Mutating a minibinder against a MarR family regulator

The target is a MarR family transcriptional regulator from Methanolacinia.

Target sequence: MQDILNKDIPLGGLFSIIYRSRNIYLNNSMNTTGLSQGQVFALITLSKENNITQDRIAELFYLDKGTVARAVRKLEDSGYICRTQDPDNRRAHRLSLTEKGEKILPYIKEIANKWDKDVCKGFSPEDLDKFNSLLRTICERSLLSAMEVPGYGDRL

Starting minibinder sequence: MSERTRRLLRRVLERFRRRRERDEDGSYRRAAAAFFDGPPPTPELQPYADELSDELIAQLWLLDDD

Computed backbone of the complex, before any changes:
Amino acid sequence: MQDILNKDIPLGGLFSIIYRSRNIYLNNSMNTTGLSQGQVFALITLSKENNITQDRIAELFYLDKGTVARAVRKLEDSGYICRTQDPDNRRAHRLSLTEKGEKILPYIKEIANKWDKDVCKGFSPEDLDKFNSLLRTICERSLLSAMEVPGYGDRL
Amino acid sequence: MSERTRRLLRRVLERFRRRRERDEDGSYRRAAAAFFDGPPPTPELQPYADELSDELIAQLWLLDDD
């Protein structure tokens, strides 16, 4: 495996390796929860915008309403969310986290935090700050590159 | 997140959304079903599920700026 970490690997190759290996880690780690990635996503959304409708979830993320409805039903049946009637619209039901739903979220966050901790182990705080600063700049330049006609990146 | 970066991210996400809406062979719909309901997507569907996951994560980042 000497060639994978060779200096000749282009920057895009390094990002691809990191991205794919992290996805493998997350998928394996989430199996213990019994939740799909989309169900985890819905729980995180409710932690940020509590007491919203499933139509609002579909609207926020441009998702098919049937797909959202099925995921919400599974979360409700598993006890992670509950419905209440919207007092302003009796035909609408608002979703909120149950105590079980609130308790699983820190566990899920810890899975992601463990990965960060493991891959950054041994770096000084100064080196991590430099790396994060450069990475944030590369991220912004990558967004500019994805747009067809950037104004050389400095016009926006 | 800076306002400039937020604006650029919204533009990139709009392009992802338009691709997903075209969905000529139903691959994005099937990938979304697997992403939300399980079982895990097949290797054929994995690129579509990855794109969906990336888009959703970015939308969550935009919510955190509130």

All structures and outcomes here are predictions from a model, and none has been checked by experiment.

What happens when the binder's Phe35 and Leu56 both become Met? The candidate scores above the starting design and becomes the working design. In helix 2, Met35 keeps the backbone hydrogen bonds to target Ser36 and Gly38 and still rests on Gln37. In helix 3, Met56 meets target Phe41, Phe61 and Leu63, as leucine did, while binder Ser53, Gln59 and Leu63 gain contacts. Flexible methionine may help the helices settle, but neither mutation can be credited alone.

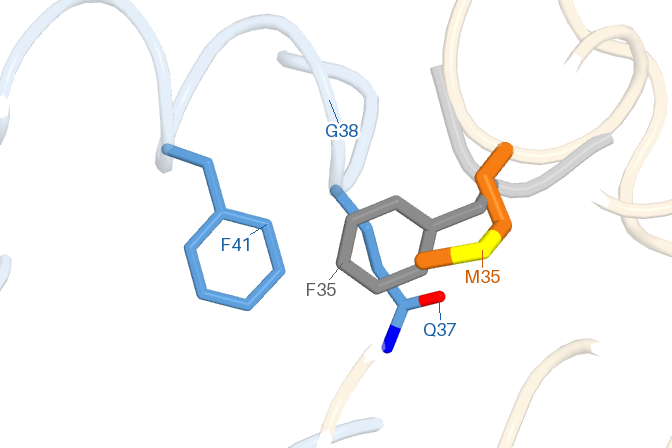
Phe35 to Met, with the old side chain in gray, the new one in orange and target Gln37, Gly38 and Phe41 in blue. In every panel, a dashed line is a polar contact in that particular model; a bond that most other predictions lack is treated as absent in the text.

How does Leu8 to Arg, in the binder's first helix, fare? It is predicted to bind worse and is dropped. Leucine lies against target Leu143 and Leu144, whereas arginine shifts to Leu144 and Met147. Binder Arg4 also loses its salt bridge to target Glu140, and binder Val12 parts from target Leu143. A charged group probably suits this hydrophobic patch poorly.

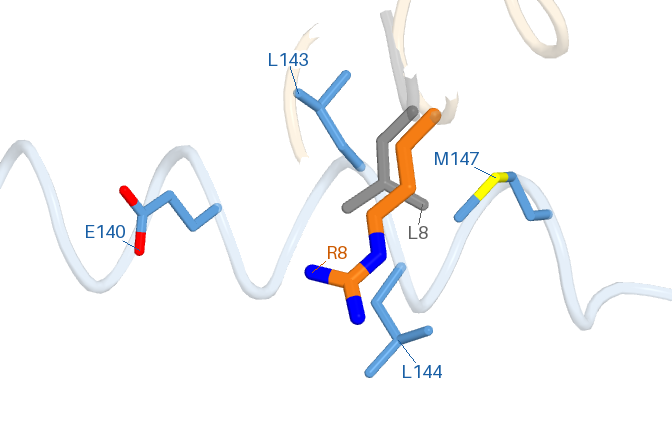
Leu8 to Arg beside target Glu140, Leu143, Leu144 and Met147.

What does a charge reversal in a binder loop, Glu24 to Arg, do? It is predicted to be tolerated but brings no gain, so the working design stays as it is. Neither side chain makes a lasting contact with the target, which likely explains the indifference.

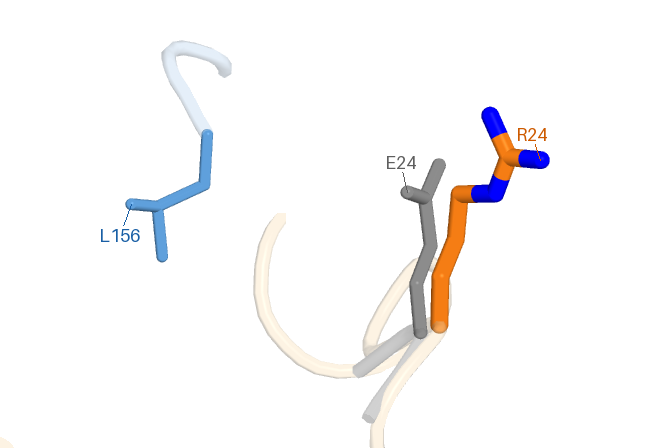
Glu24 to Arg, shown with target Leu156.

What about Glu21 to Leu in the binder's helix 1? The modelled interaction is about the same, and Glu21 stays. In this comparison, neither the acidic nor the hydrophobic side chain engages the target consistently.

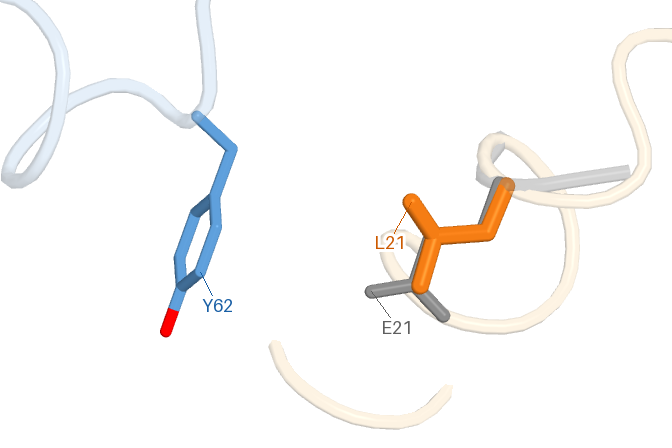
Glu21 to Leu near target Tyr62.

What comes of shrinking binder Phe16 to Val, also in helix 1? The candidate scores about level with the working design and is not kept. Valine touches target Tyr152, where phenylalanine has no settled contact at this stage. Binder Arg15 trades its hydrogen bond to the target's Ala146 backbone for one to the Tyr152 backbone, and gains a salt bridge with Asp154. The rearrangement yields no apparent net benefit.

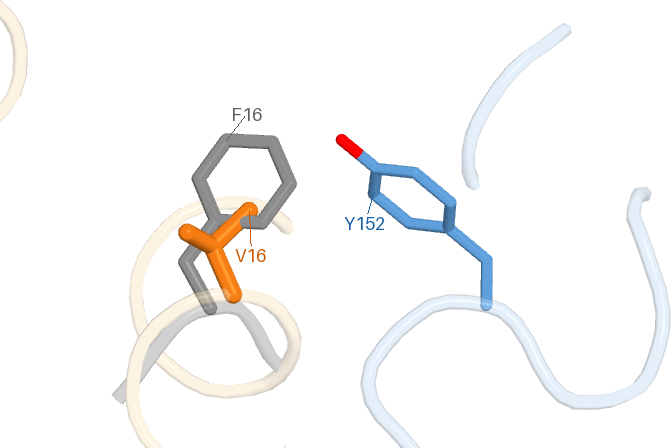
Phe16 to Val next to target Tyr152.

How does the binder respond to Arg4 to Lys together with Phe36 to Leu? The pair is computed to be unfavorable and is discarded. In helix 1, Lys4 gives up the salt bridge with target Glu140 and only grazes Leu144, though binder Thr5 picks up a hydrogen bond to that glutamate. In helix 2, Leu36 still meets target Gly38, Leu63, Thr67 and Ala71 but loses the backbone hydrogen bond to Ser36. Either mutation could be responsible.

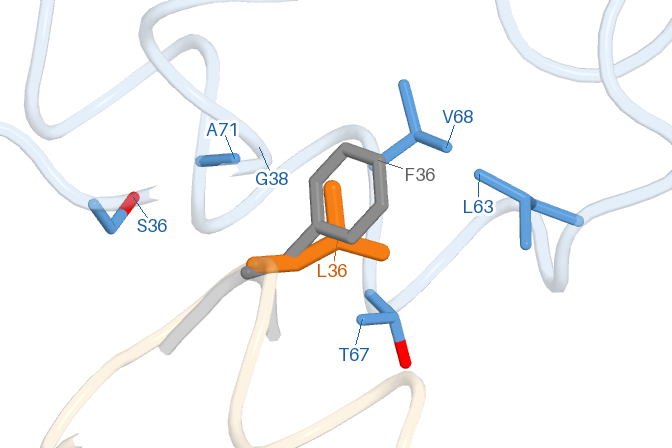
Phe36 to Leu among target Ser36, Gly38, Leu63, Thr67, Val68 and Ala71.

What is the effect of Gln59 to Ala in the binder's helix 3? The modelled interaction gets stronger, and Ala59 joins the working design. Alanine sits against target Leu60 and Phe61 just as glutamine did. Elsewhere, binder Arg17 gains a hydrogen bond to the backbone of target Leu60, and binder Thr5 gains one to target Glu140. A small nonpolar residue may fit this hydrophobic surface more easily than a long polar one.

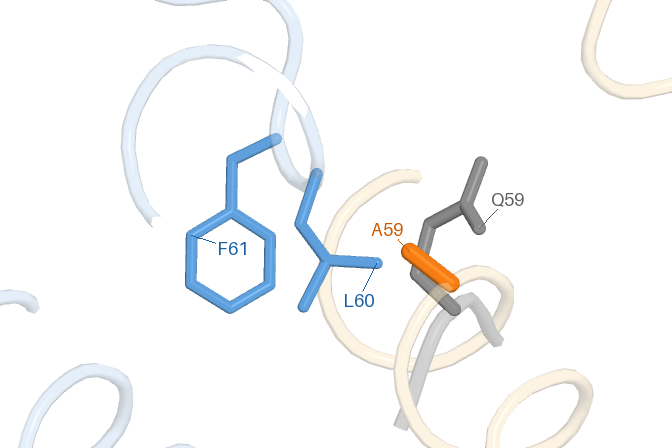
Gln59 to Ala against target Leu60 and Phe61.

And if binder Glu55, in the same helix, becomes Leu? This candidate scores below the working design and is set aside. Neither residue holds a contact with the target, so local contacts do not explain the result. The bond from binder Arg17 to the target's Leu60 backbone disappears, which may point to an indirect effect.

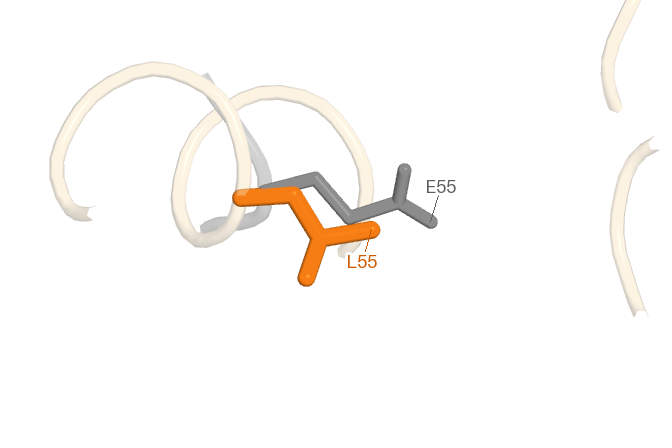
Glu55 to Leu, with no target residue near enough to be drawn.

What follows from pairing Arg17 to Val with Leu63 to Tyr in the binder? Binding is predicted to be worse, and neither is kept. In helix 1, Val17 still touches target Tyr62, but its side chain cannot hydrogen-bond to the target's Leu60 backbone. In helix 3, Tyr63 keeps leucine's contacts with target Lys48, Glu49 and Leu60 and adds a hydrogen bond to Glu49. Binder Glu21, which by now engages target Tyr62 in the working design, lets go of it. The losses seem to outweigh the new bond, though the mutations are not separated here.

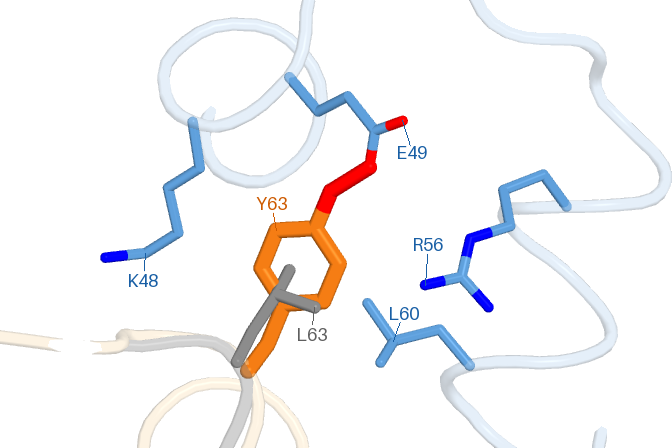
Binder Leu63 to Tyr with target Lys48, Glu49, Arg56 and Leu60.

Where do Arg20 to Glu and Met35 to Leu leave the binder? The modelled interaction gets far weaker, so both are rejected. From helix 1, Arg20 hydrogen-bonds to the backbone of target Phe61 and Tyr62, whereas glutamate finds no stable partner. Leu35 remains on target Gln37 but loses the backbone bonds to Ser36 and Gln37. Glutamate's inability to donate hydrogen bonds to backbone carbonyls is a plausible cause, although Leu35 may contribute.

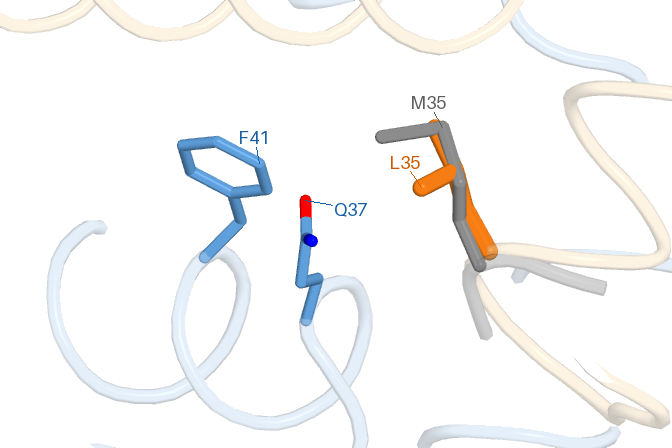
Met35 to Leu beside target Gln37 and Phe41.

How does a swap of rings, binder Phe36 to His, turn out? It is predicted to be severely damaging, and Phe36 stays. Histidine retains the backbone bond to target Ser36 and the contacts with Gly38, Thr67 and Ala71, but no longer reaches target Leu63. Binder Thr5, Glu21 and Ala59 lose interactions too. The smaller, polar ring is probably a poor match for this largely nonpolar site.

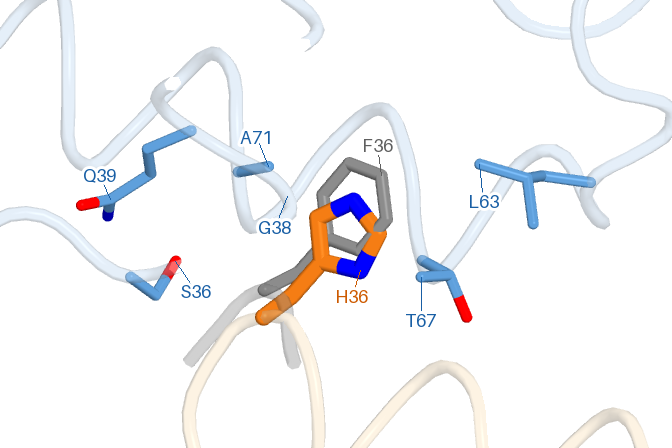
Phe36 to His among target Ser36, Gly38, Gln39, Leu63, Thr67 and Ala71.

What does binder Arg17 to Ile do by itself? The candidate scores far below the working design and is dropped. Isoleucine keeps neither the hydrogen bond to the target's Leu60 backbone nor the contact with Tyr62. Binder Arg20 also loses its bonds to the backbone of target Phe61 and Tyr62, although other bonds to Tyr62 form. Arginine's reach and hydrogen-bond donors appear to help anchor this part of helix 1.

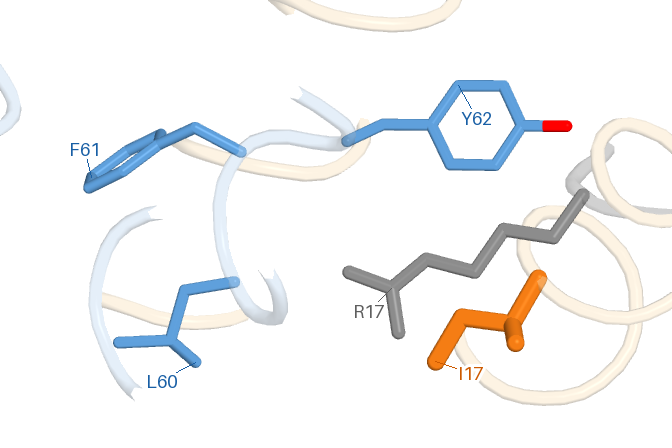
Arg17 to Ile facing target Leu60, Phe61 and Tyr62.

What if the binder takes both Arg22 to Leu and Leu63 to Arg? The combination is computed to be unfavorable and is not adopted. Position 22, in helix 1, has no regular target partner either way. Arg63 forms a salt bridge with target Glu49, but leaves Lys48 and comes close to the positive charge of Arg56. Repulsion may cancel the bridge's benefit, though an effect of Leu22 cannot be excluded.

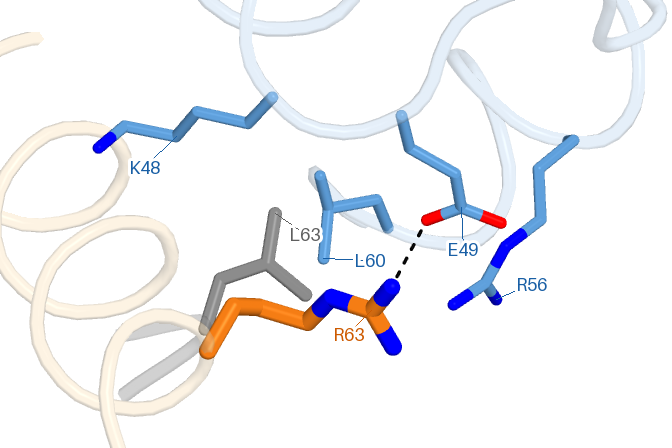
Binder Leu63 to Arg with target Lys48, Glu49, Arg56 and Leu60.

How does binder Phe36 to Leu fare as a single mutation? It is predicted to bind worse, so the working design keeps phenylalanine. This time leucine preserves the backbone bond to target Ser36, and it touches Val68 in place of target Leu63. Since the two Leu36 candidates lose different contacts, and histidine also falls short, the likeliest reading is that a large nonpolar ring fills this site best.

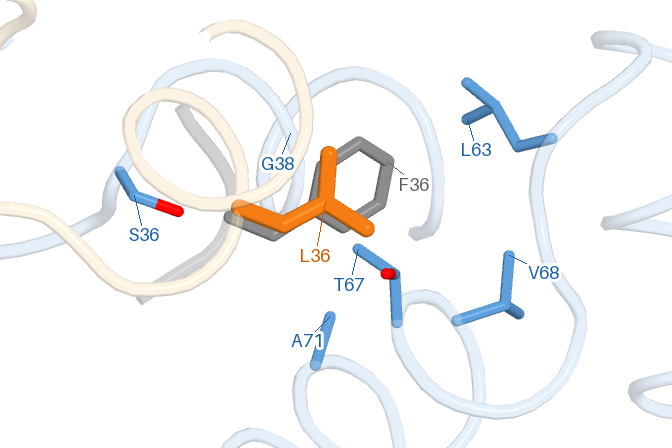
Phe36 to Leu, surrounded by target Ser36, Gly38, Leu63, Thr67, Val68 and Ala71.

What results from binder Arg17 to Phe combined with Leu60 to Glu? The modelled interaction becomes much weaker, and both are discarded. Phe17 leans on target Tyr62 without arginine's hydrogen bond. In helix 3, binder Leu60 nestles among target Phe41, Ile44, Thr45, Lys48 and Phe61, whereas glutamate manages only contact with Ile44 and a backbone hydrogen bond to Lys48. Placing a charge in that hydrophobic hollow is probably costly, but losing Arg17 could account for much of the drop.

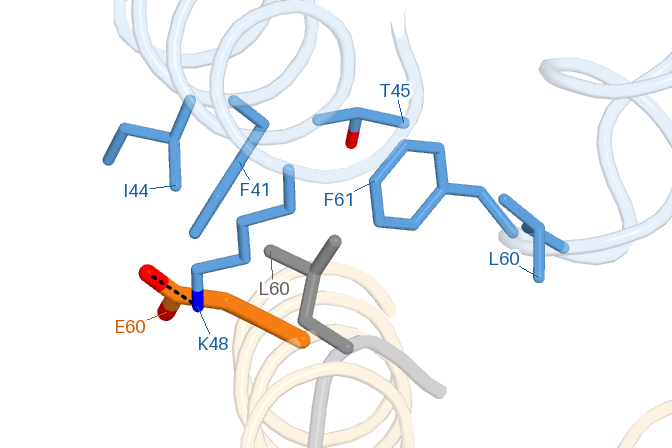
Binder Leu60 to Glu among target Phe41, Ile44, Thr45, Lys48, Leu60 and Phe61.

What about binder Phe16 to Ile? The mutation is computed to be roughly neutral and is not carried forward. Neither residue makes a persistent target contact here, and the outcome matches that of valine at this position.

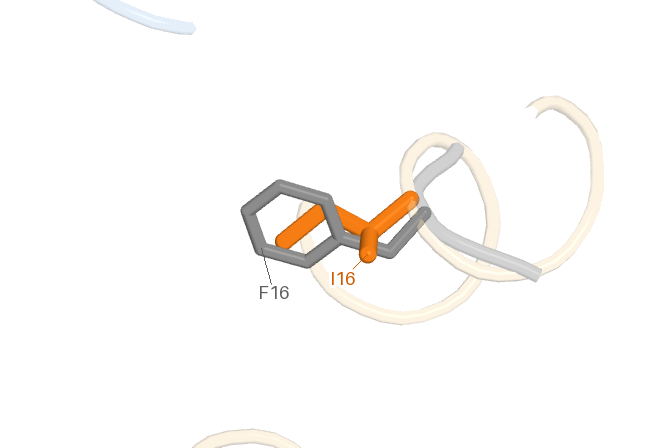
Phe16 to Ile, with no target residue within drawing range.

What happens when binder Asp37, in helix 2, becomes Asn? The mutation is predicted to be advantageous and enters the working design. Aspartate's salt bridge with target Arg70 is lost, yet asparagine still lies against Arg70 and keeps the backbone bond to Lys74. It also touches target Ala71 and hydrogen-bonds to the backbone of Thr67 and Ala71. An amide can donate hydrogen bonds where a carboxylate cannot, which seems to be worth more here than the charge pair.

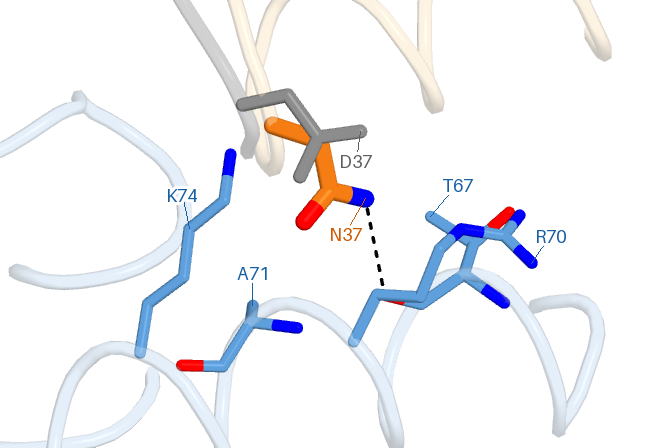
Asp37 to Asn alongside target Thr67, Arg70, Ala71 and Lys74.

How does binder Arg22 to Gly compare? It scores about the same as the working design, which keeps Arg22. Neither residue has a firm contact with the target, and binder Asn37 slips off target Ala71 at no evident cost.

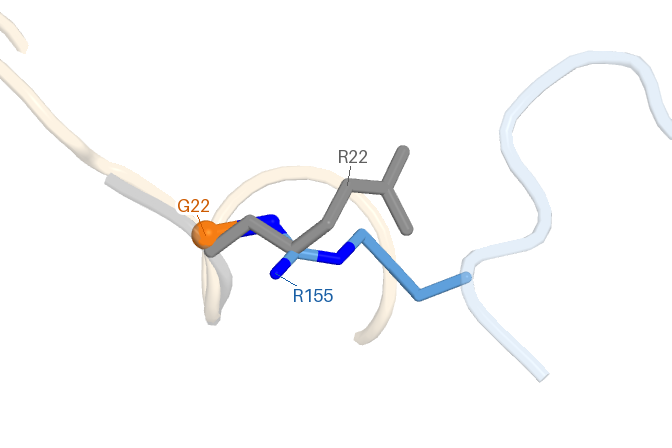
Arg22 to Gly, shown with target Arg155.

What does Arg19 to Leu do in the binder's helix 1? Predicted binding is essentially unchanged, and the mutation is left out. Position 19 forms no lasting target contact before or after, and binder Asn37 again stops resting against target Ala71.

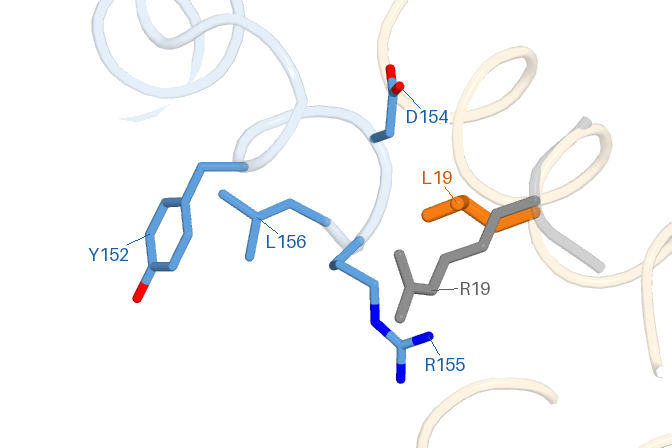
Arg19 to Leu with target Tyr152, Asp154, Arg155 and Leu156.

Which design is best overall? It combines Phe35 to Met, Asp37 to Asn, Leu56 to Met and Gln59 to Ala. It scores far above the starting design, and its interface is predicted with confidence.

Its sequence is: MSERTRRLLRRVLERFRRRRERDEDGSYRRAAAAMFNGPPPTPELQPYADELSDEMIAALWLLDDD

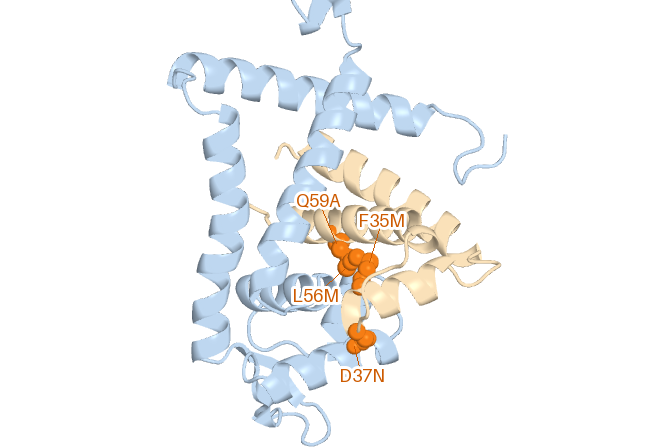
The whole final complex, with the target in pale blue, the binder in pale orange and the side chains that differ from the start as orange spheres.

What, then, does this target want from a binder? In helix 1, the predictions favor a hydrophobic Leu8 against target Leu143 and Leu144, and long hydrogen-bond donors, Arg17 and probably Arg20, reaching the target backbone from Leu60 to Tyr62. In helix 2, they favor the large nonpolar ring of Phe36 between target Gly38, Leu63, Thr67 and Ala71, followed by a neutral amide at position 37. In helix 3, they favor a small Ala59 and probably a hydrophobic Leu60 facing target Phe41 and Ile44. Methionines at binder positions 35 and 56 are supported as a pair.

The predictions argue against arginine at binder position 8, hydrophobic replacements for Arg17, leucine or histidine at 36 and, for less clear reasons, leucine at 55. Glutamate at 20 or 60 and tyrosine or arginine at 63 are also suspect, though each appears only alongside another mutation. The single mutations at binder positions 16, 19, 21, 22 and 24 are predicted to be tolerated but offer no gain.